Side-chain preferences of an antibody Fv designed against a DNA methyltransferase-family domain

The target is methylated-DNA-[protein]-cysteine S-methyltransferase, DNA-binding domain protein.

Target sequence: MNKVLNEKLINQILSVVACIPVGKVATYGQIAQLIGRERNARLVGRVLSQAELYGKFPCHRVVNSAGRLAPAWEEQRHLLWAEGVTFKTNGCVDLKKHQWKPTDISKV

Starting Fv, numbered sequentially along each chain: VH: EVTLKESGPALVKPTQTLTLTCTFSGFEDNKPIEEMGWIRQPPGKALEWLANIDGDNTKYYNPSLKNRLTISKDTSKNQVVLTMTNMDPVDTATYYCARTILLYIPVWGQGTMVTVSS VL: DIQMTQSPSSLSASVGDRVTITCLASEDFGYVPAWYQQKPGKAPKLLIYAHNQLLSGVPSRFSGSGSGTDYTLTISSLQPEDFATYYCQQYDLLLLTFGGGTKVEIK

This is the structural model for those sequences.
Amino acid sequence: MNKVLNEKLINQILSVVACIPVGKVATYGQIAQLIGRERNARLVGRVLSQAELYGKFPCHRVVNSAGRLAPAWEEQRHLLWAEGVTFKTNGCVDLKKHQWKPTDISKV
Amino acid sequence: EVTLKESGPALVKPTQTLTLTCTFSGFEDNKPIEEMGWIRQPPGKALEWLANIDGDNTKYYNPSLKNRLTISKDTSKNQVVLTMTNMDPVDTATYYCARTILLYIPVWGQGTMVTVSS
Amino acid sequence: DIQMTQSPSSLSASVGDRVTITCLASEDFGYVPAWYQQKPGKAPKLLIYAHNQLLSGVPSRFSGSGSGTDYTLTISSLQPEDFATYYCQQYDLLLLTFGGGTKVEIK
Repeated sequence: MNKVLNEKLINQILSVVACIPVGKVATYGQIAQLIGRERNARLVGRVLSQAELYGKFPCHRVVNSAGRLAPAWEEQRHLLWAEGVTFKTNGCVDLKKHQWKPTDISKV
Repeated sequence: EVTLKESGPALVKPTQTLTLTCTFSGFEDNKPIEEMGWIRQPPGKALEWLANIDGDNTKYYNPSLKNRLTISKDTSKNQVVLTMTNMDPVDTATYYCARTILLYIPVWGQGTMVTVSS
Repeated sequence: DIQMTQSPSSLSASVGDRVTITCLASEDFGYVPAWYQQKPGKAPKLLIYAHNQLLSGVPSRFSGSGSGTDYTLTISSLQPEDFATYYCQQYDLLLLTFGGGTKVEIK
């Protein structure tokens, strides 16, 4: 019924997630875009739900396009708070302040 | 305008430990989250990645060499250090310090030649 | 572990020629490689990242394309300064892997 996810694709997503700096967050769509699969934000979410099978990854640093945390993951807020991430009154991460903007490779 | 410069012994005897230091400068934002790495190239041969360290001090090593490699970072000195044990003549190569961004390598040091011989 | 196979290992070409270099990954996944240029005695320089994104200052005659396991670097009209060795690179879970290189020589 369910297809086994491509293990190399999983590793690729988790490798990009591992690059998210302390105190920053990325969106699922942003991760999908960085691996060249712009339309696969939902696939990113599925991979992150299984990340523990492959190691320790900073999956708590991934949020949706509005900055909303994963449902039913109460620890995520505390992990982000400990890294200095701030939240809006509606509970979303302040993306203006904390969204990861990878260093522009062309500027180096 | 980040620049990287490798320094360390140019001549090493077999079985000795190589220690290379990379000093970086030109950082406008010197945050501990910067990714740095080491790559080597034997004369006339292809590039070989050795190790990376990220801003969380998480360390990643080439699996074929991981038992011989240690990478560390000293942010107060703007340095990344690579240690490679039990050197052998086949380890003779140019060693490059690098800054990685999303595991691409936009900034390379000039490289330092390390010769391993009796 | 991902292995990168570059072809050809060397080629001879004239100024003005169109040159194509290929990089094959050992497994089929969505990783998008980088391409580096290295001249003798010098460190490599990044030309292209994310398979088709030119680094600022890289001439427009360089282009990258491909998908899946098969990627190419193309130089549309070879110039004297383009004679160098070219490497592809990708990563698998923070493990970086380089292709074997392609040496482009003057015919």

Every structure and outcome here is a computational prediction, and none has been measured in the laboratory.

The first variant combines VH L102→T with VL Y91→V and is predicted to bind worse than the starting design. Neither Fv can be placed reliably on the target, so the comparison is uncertain and no contacts explain it. The starting design remains the parent sequence, the best design so far and the basis of the next variant.

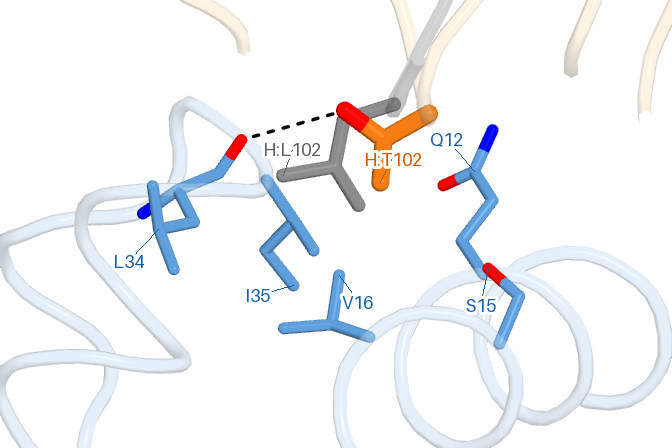
VH L102→T near target Q12, S15 and V16, with the old binder superimposed on the new pose, the old side chain gray, the new one orange and target residues blue. The close-ups each come from a single predicted structure, whose polar contacts are dashed; the text counts only contacts that most of the models share.

Together, VL E27→R and VL D92→Y are predicted to strengthen binding greatly. The Fv now adopts a defined pose, in which VL R27 of CDR-L1 forms a salt bridge with target E7, while VL Y92 of CDR-L3 hydrogen-bonds to that glutamate and rests against it and target N11. Removing acidic side chains near a glutamate plausibly relieves repulsion, although the share of each mutation is unknown. Both enter the parent sequence.

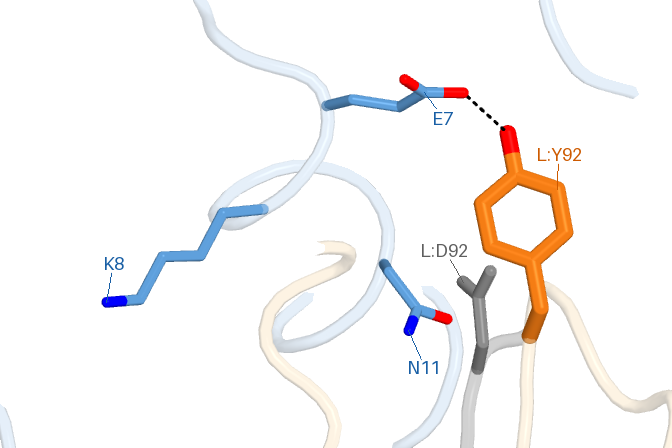
VL D92→Y with target E7, K8 and N11.

With VH L102→W and VL G30→Y, the modelled interaction gets much weaker. In the parent sequence, VH L102 of CDR-H3 lies against target C19 and W100, and the backbone of VL G30 in CDR-L1 hydrogen-bonds to target Q12. The variant has no dependable pose and is discarded. Either aromatic ring could be too large for its site.

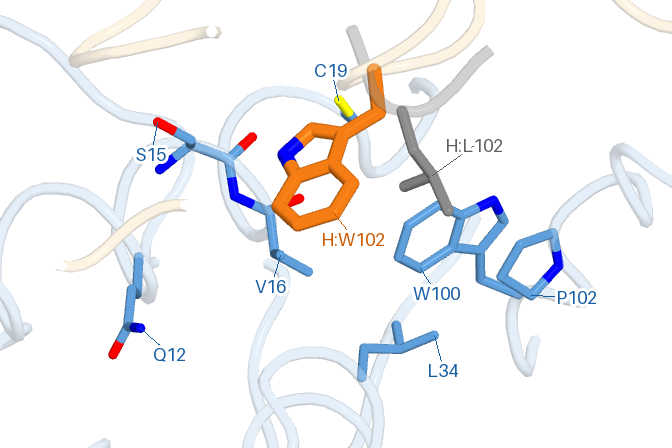
VH L102→W, superimposed on the parent's pose, near target S15, C19 and W100.

VH L102→V alone is predicted to bind far worse. Valine is still hydrophobic, but it is shorter and branches closer to the backbone, so it may fail to reach target C19 and W100. The Fv again loses its defined placement, and leucine stays.

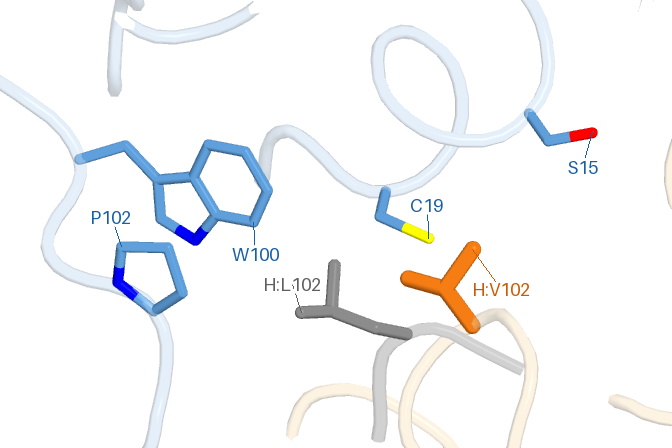
VH L102→V, superimposed on the parent's pose, near target C19, W100 and P102.

In CDR-H1, VH E34→R weakens predicted binding sharply. The glutamate only grazes target P21 and T103, which does little to explain why the arginine variant cannot be placed with confidence. Reversed charge or added length may be responsible, and the mutation is dropped.

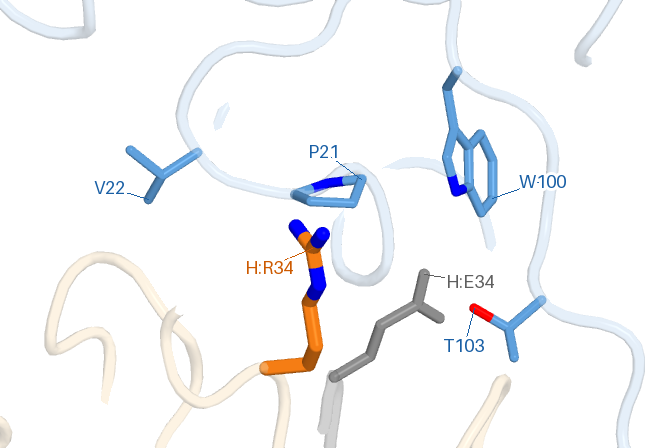
VH E34→R with target P21, V22, W100 and T103.

The CDR-H2 mutation VH D54→N is predicted to strengthen binding. Aspartate only brushes target A18, whereas asparagine hydrogen-bonds to its backbone, probably because the amide can donate a hydrogen bond where a carboxylate cannot. VH E35 also gains contact with target C19 and VH D56 with target R61, while VH L103 loosens from target S15. Asparagine is carried forward.

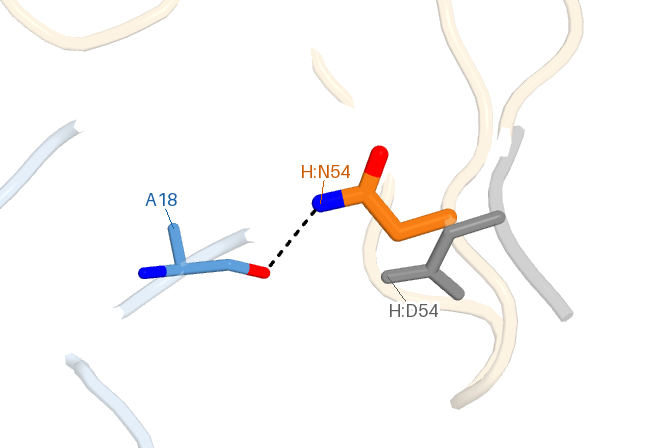
VH D54→N with target A18.

A variant carrying VH I101→L in CDR-H3 is predicted to bind worse. Isoleucine sits against target T103 and V108. Leucine keeps the first contact but trades the second for target I105, and VL L55 gains contact with target S106. Since the side chains are isomers, shape is the likely difference, and isoleucine is retained.

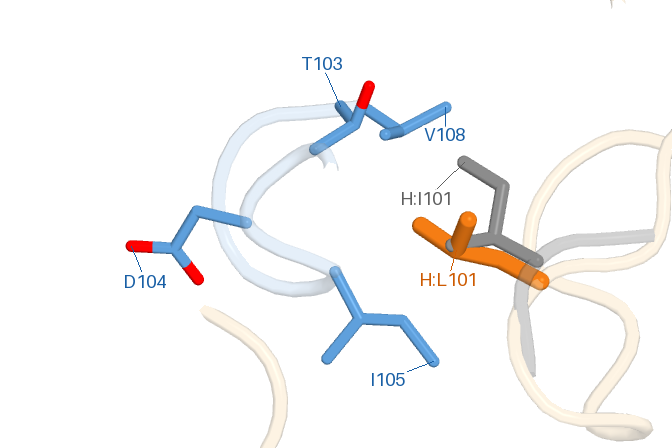
VH I101→L with target T103, I105 and V108.

With VH K31→D in CDR-H1, the modelled interaction gets stronger. Lysine makes no lasting contact, but aspartate forms a hydrogen bond with target T103. A short carboxylate is a good acceptor for a threonine hydroxyl, which may account for the gain. The mutation joins the parent sequence.

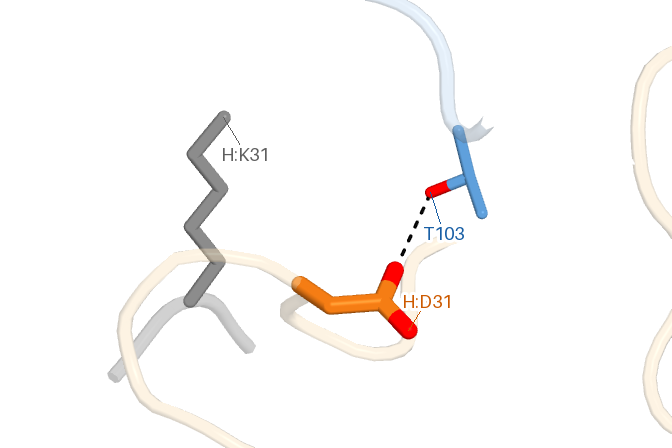
VH K31→D beside target T103, with the old binder superimposed on the new pose.

Pairing VH I101→Y with VH P106→W is predicted to weaken binding severely. In the current parent sequence these CDR-H3 residues cover the target's C-terminal stretch, isoleucine meeting target T103 and I105 and proline meeting target I105 and V108. The variant lacks a reliable pose, perhaps because one or both rings crowd this surface, and it is set aside.

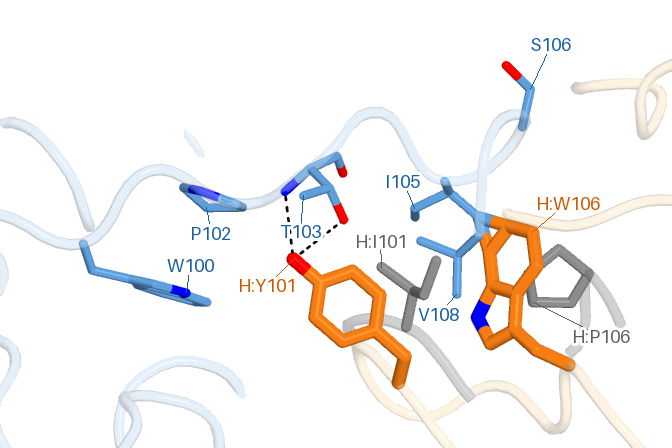
VH I101→Y and VH P106→W with target T103, I105, S106 and V108.

The variant with VH D31→T and VH R99→I is predicted to bind worse. Both original residues, in CDR-H1 and CDR-H3 respectively, hydrogen-bond to target T103, and neither replacement holds a stable contact. VL L94 also loses its contact with target S15. The result suggests that polar partners for target T103 matter, without showing which matters more. Neither mutation is kept.

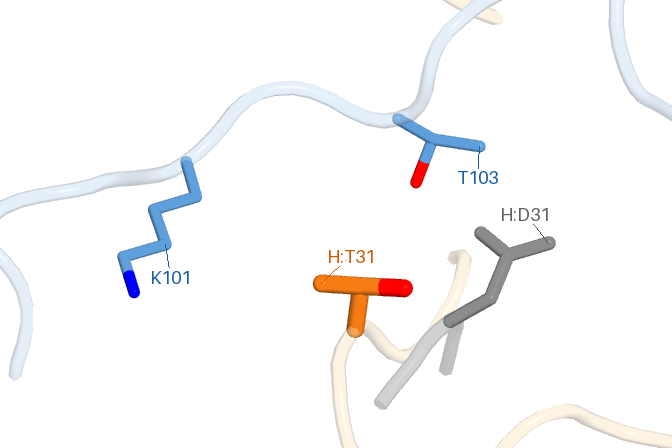
VH D31→T with target K101 and T103.

Under VH I101→K and VH P106→V, the modelled interaction gets weaker. Lysine hydrogen-bonds to target T103 and the backbone of target K107, but valine only skims target I105 and V108. VH L102 gains contact with target I105, and VL L55 with target S106. These additions apparently do not repay the lost nonpolar fit of isoleucine and proline, so the parent sequence stands.

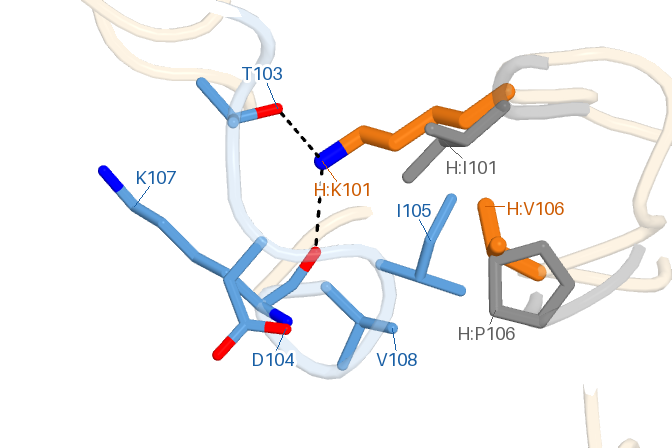
VH I101→K and VH P106→V with target T103, I105, K107 and V108.

VL D28→G in CDR-L1 leaves predicted binding essentially unchanged. Glycine gives up the salt bridge to target K8, and the one between VL R27 and target E7 also disappears. These ion pairs may contribute little overall, as is common where water competes for charged groups. The mutation is not adopted.

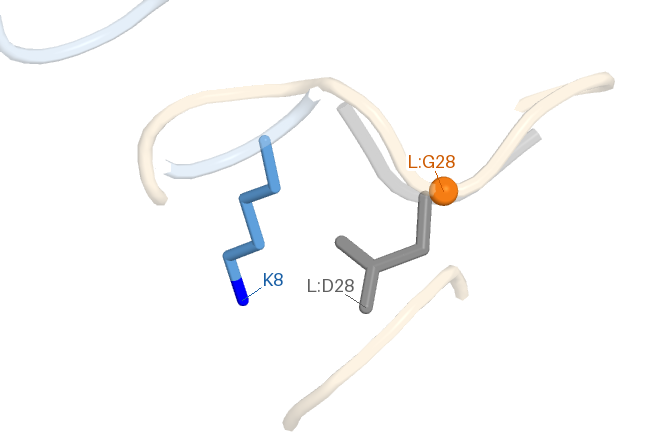
VL D28→G with target K8.

Combining VH Y104→F with VL Y91→S is predicted to strengthen binding. In CDR-H3, phenylalanine meets target I105 as tyrosine does. In CDR-L3, serine preserves the backbone hydrogen bond to target N11 but gives up the ring's contacts with target N11 and S15. Meanwhile VL Y31 settles against target Q12 and S15, framework VL Y71 hydrogen-bonds to target K8, and VL R27 loses its salt bridge. The smaller serine may let the light chain reseat, though neither mutation is tested alone. Both pass into the parent sequence.

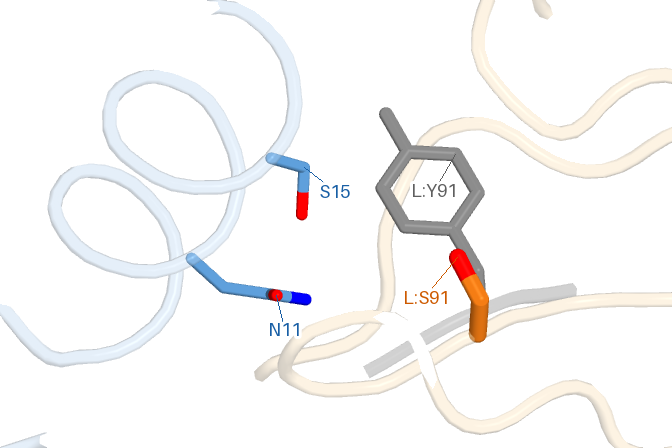
VL Y91→S with target N11 and S15.

With VL D28→E and VL Y31→T, the modelled interaction stays about as strong. The salt bridge to target K8 fades to a marginal contact, and where tyrosine covers target Q12, S15 and V16, threonine scarcely reaches target N11, Q12 and S15. The contacts do not explain why these CDR-L1 losses are tolerated. The parent sequence is unchanged.

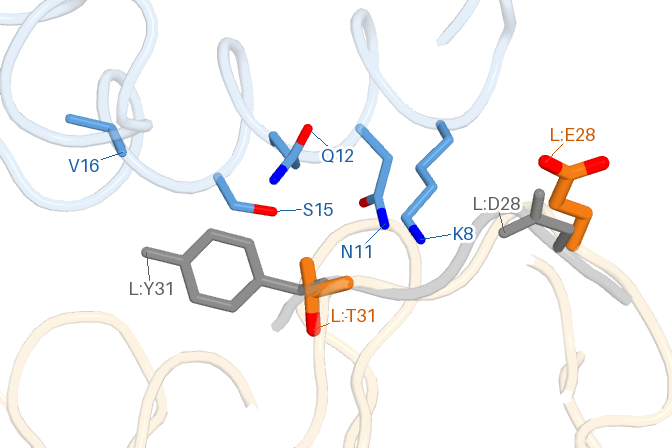
VL D28→E and VL Y31→T with target K8, N11, Q12, S15 and V16.

VL V32→T, also in CDR-L1, is predicted to bind about equally well. The two side chains are similar in shape and both merely graze target Q12, so the added hydroxyl probably has little to act on. Valine is kept.

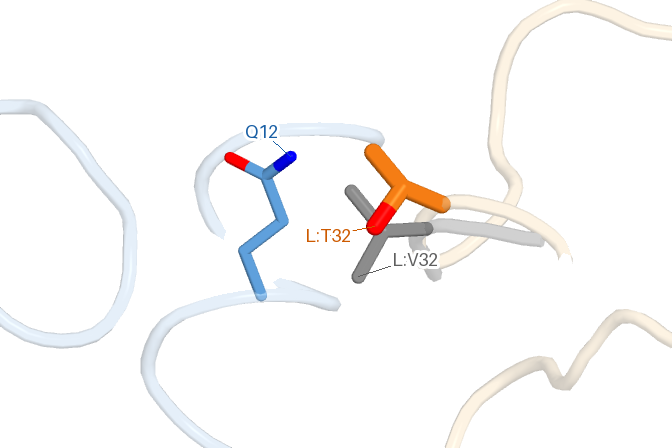
VL V32→T with target Q12.

The combination of VH I101→K and VH L103→N is predicted to bind far worse. The pose shifts, leaving lysine in faint contact with target A18 instead of isoleucine's partners, target T103 and I105. Asparagine hydrogen-bonds to the backbone of target S15, a residue that leucine only brushes. VH D56 gains a salt bridge to target K56 and VH L102 meets target A18, but VH D31, E34 and E35 lose target T103, P21 and C19, respectively. Displacing CDR-H1 plausibly outweighs the new contacts, and the variant is rejected.

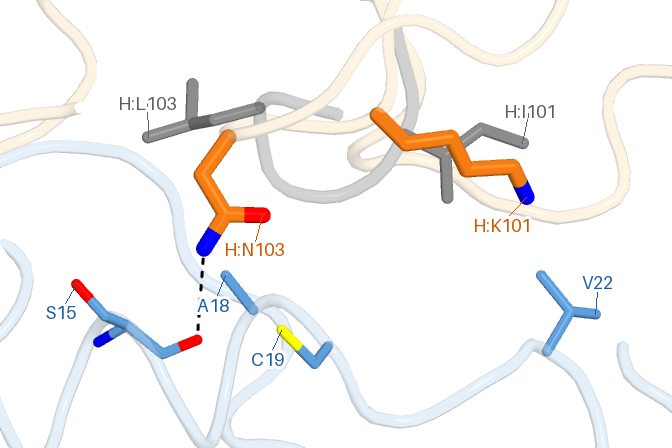
VH I101→K and VH L103→N near target S15, A18 and C19, with the old binder superimposed on the new pose.

The best design overall carries VH K31→D, D54→N and Y104→F with VL E27→R, Y91→S and D92→Y. It has a confidently modelled interface and is predicted to bind far better than the starting Fv.

Final sequence: VH: EVTLKESGPALVKPTQTLTLTCTFSGFEDNDPIEEMGWIRQPPGKALEWLANINGDNTKYYNPSLKNRLTISKDTSKNQVVLTMTNMDPVDTATYYCARTILLFIPVWGQGTMVTVSS VL: DIQMTQSPSSLSASVGDRVTITCLASRDFGYVPAWYQQKPGKAPKLLIYAHNQLLSGVPSRFSGSGSGTDYTLTISSLQPEDFATYYCQQSYLLLLTFGGGTKVEIK

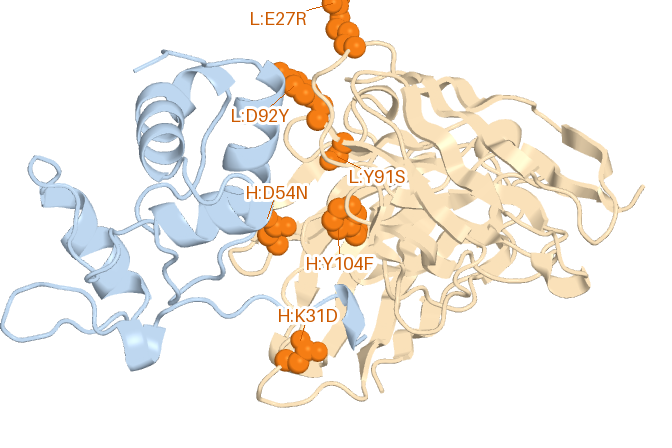
The final complex, with the target pale blue, the binder pale orange and the side chains that differ from the start as orange spheres.

Against this target, the predictions favor a closely fitted nonpolar CDR-H3, with leucine at VH 102 against target C19 and W100, and VH I101, F104 and P106 along target T103, I105 and V108. Around this core they favor short hydrogen-bonding side chains, namely aspartate at VH 31 for target T103 and asparagine at VH 54 for the backbone of target A18. Along the target's N-terminal helix, the favored arrangement has tyrosine at VL 92 against target E7 and N11, serine at VL 91, and backbone hydrogen bonds from VL F29, S91 and L93 to target N11, although the tyrosine and serine are each tested only alongside another mutation. VL 28, 31 and 32 tolerate the substitutions tried.

The predictions argue against valine at VH 102, leucine at VH 101 and arginine at VH 34. On the less direct evidence of paired mutations, they also disfavor large aromatic rings at VH 101, 102 and 106 or VL 30, lysine at VH 101, acidic side chains near target E7, and removal of the polar partners of target T103.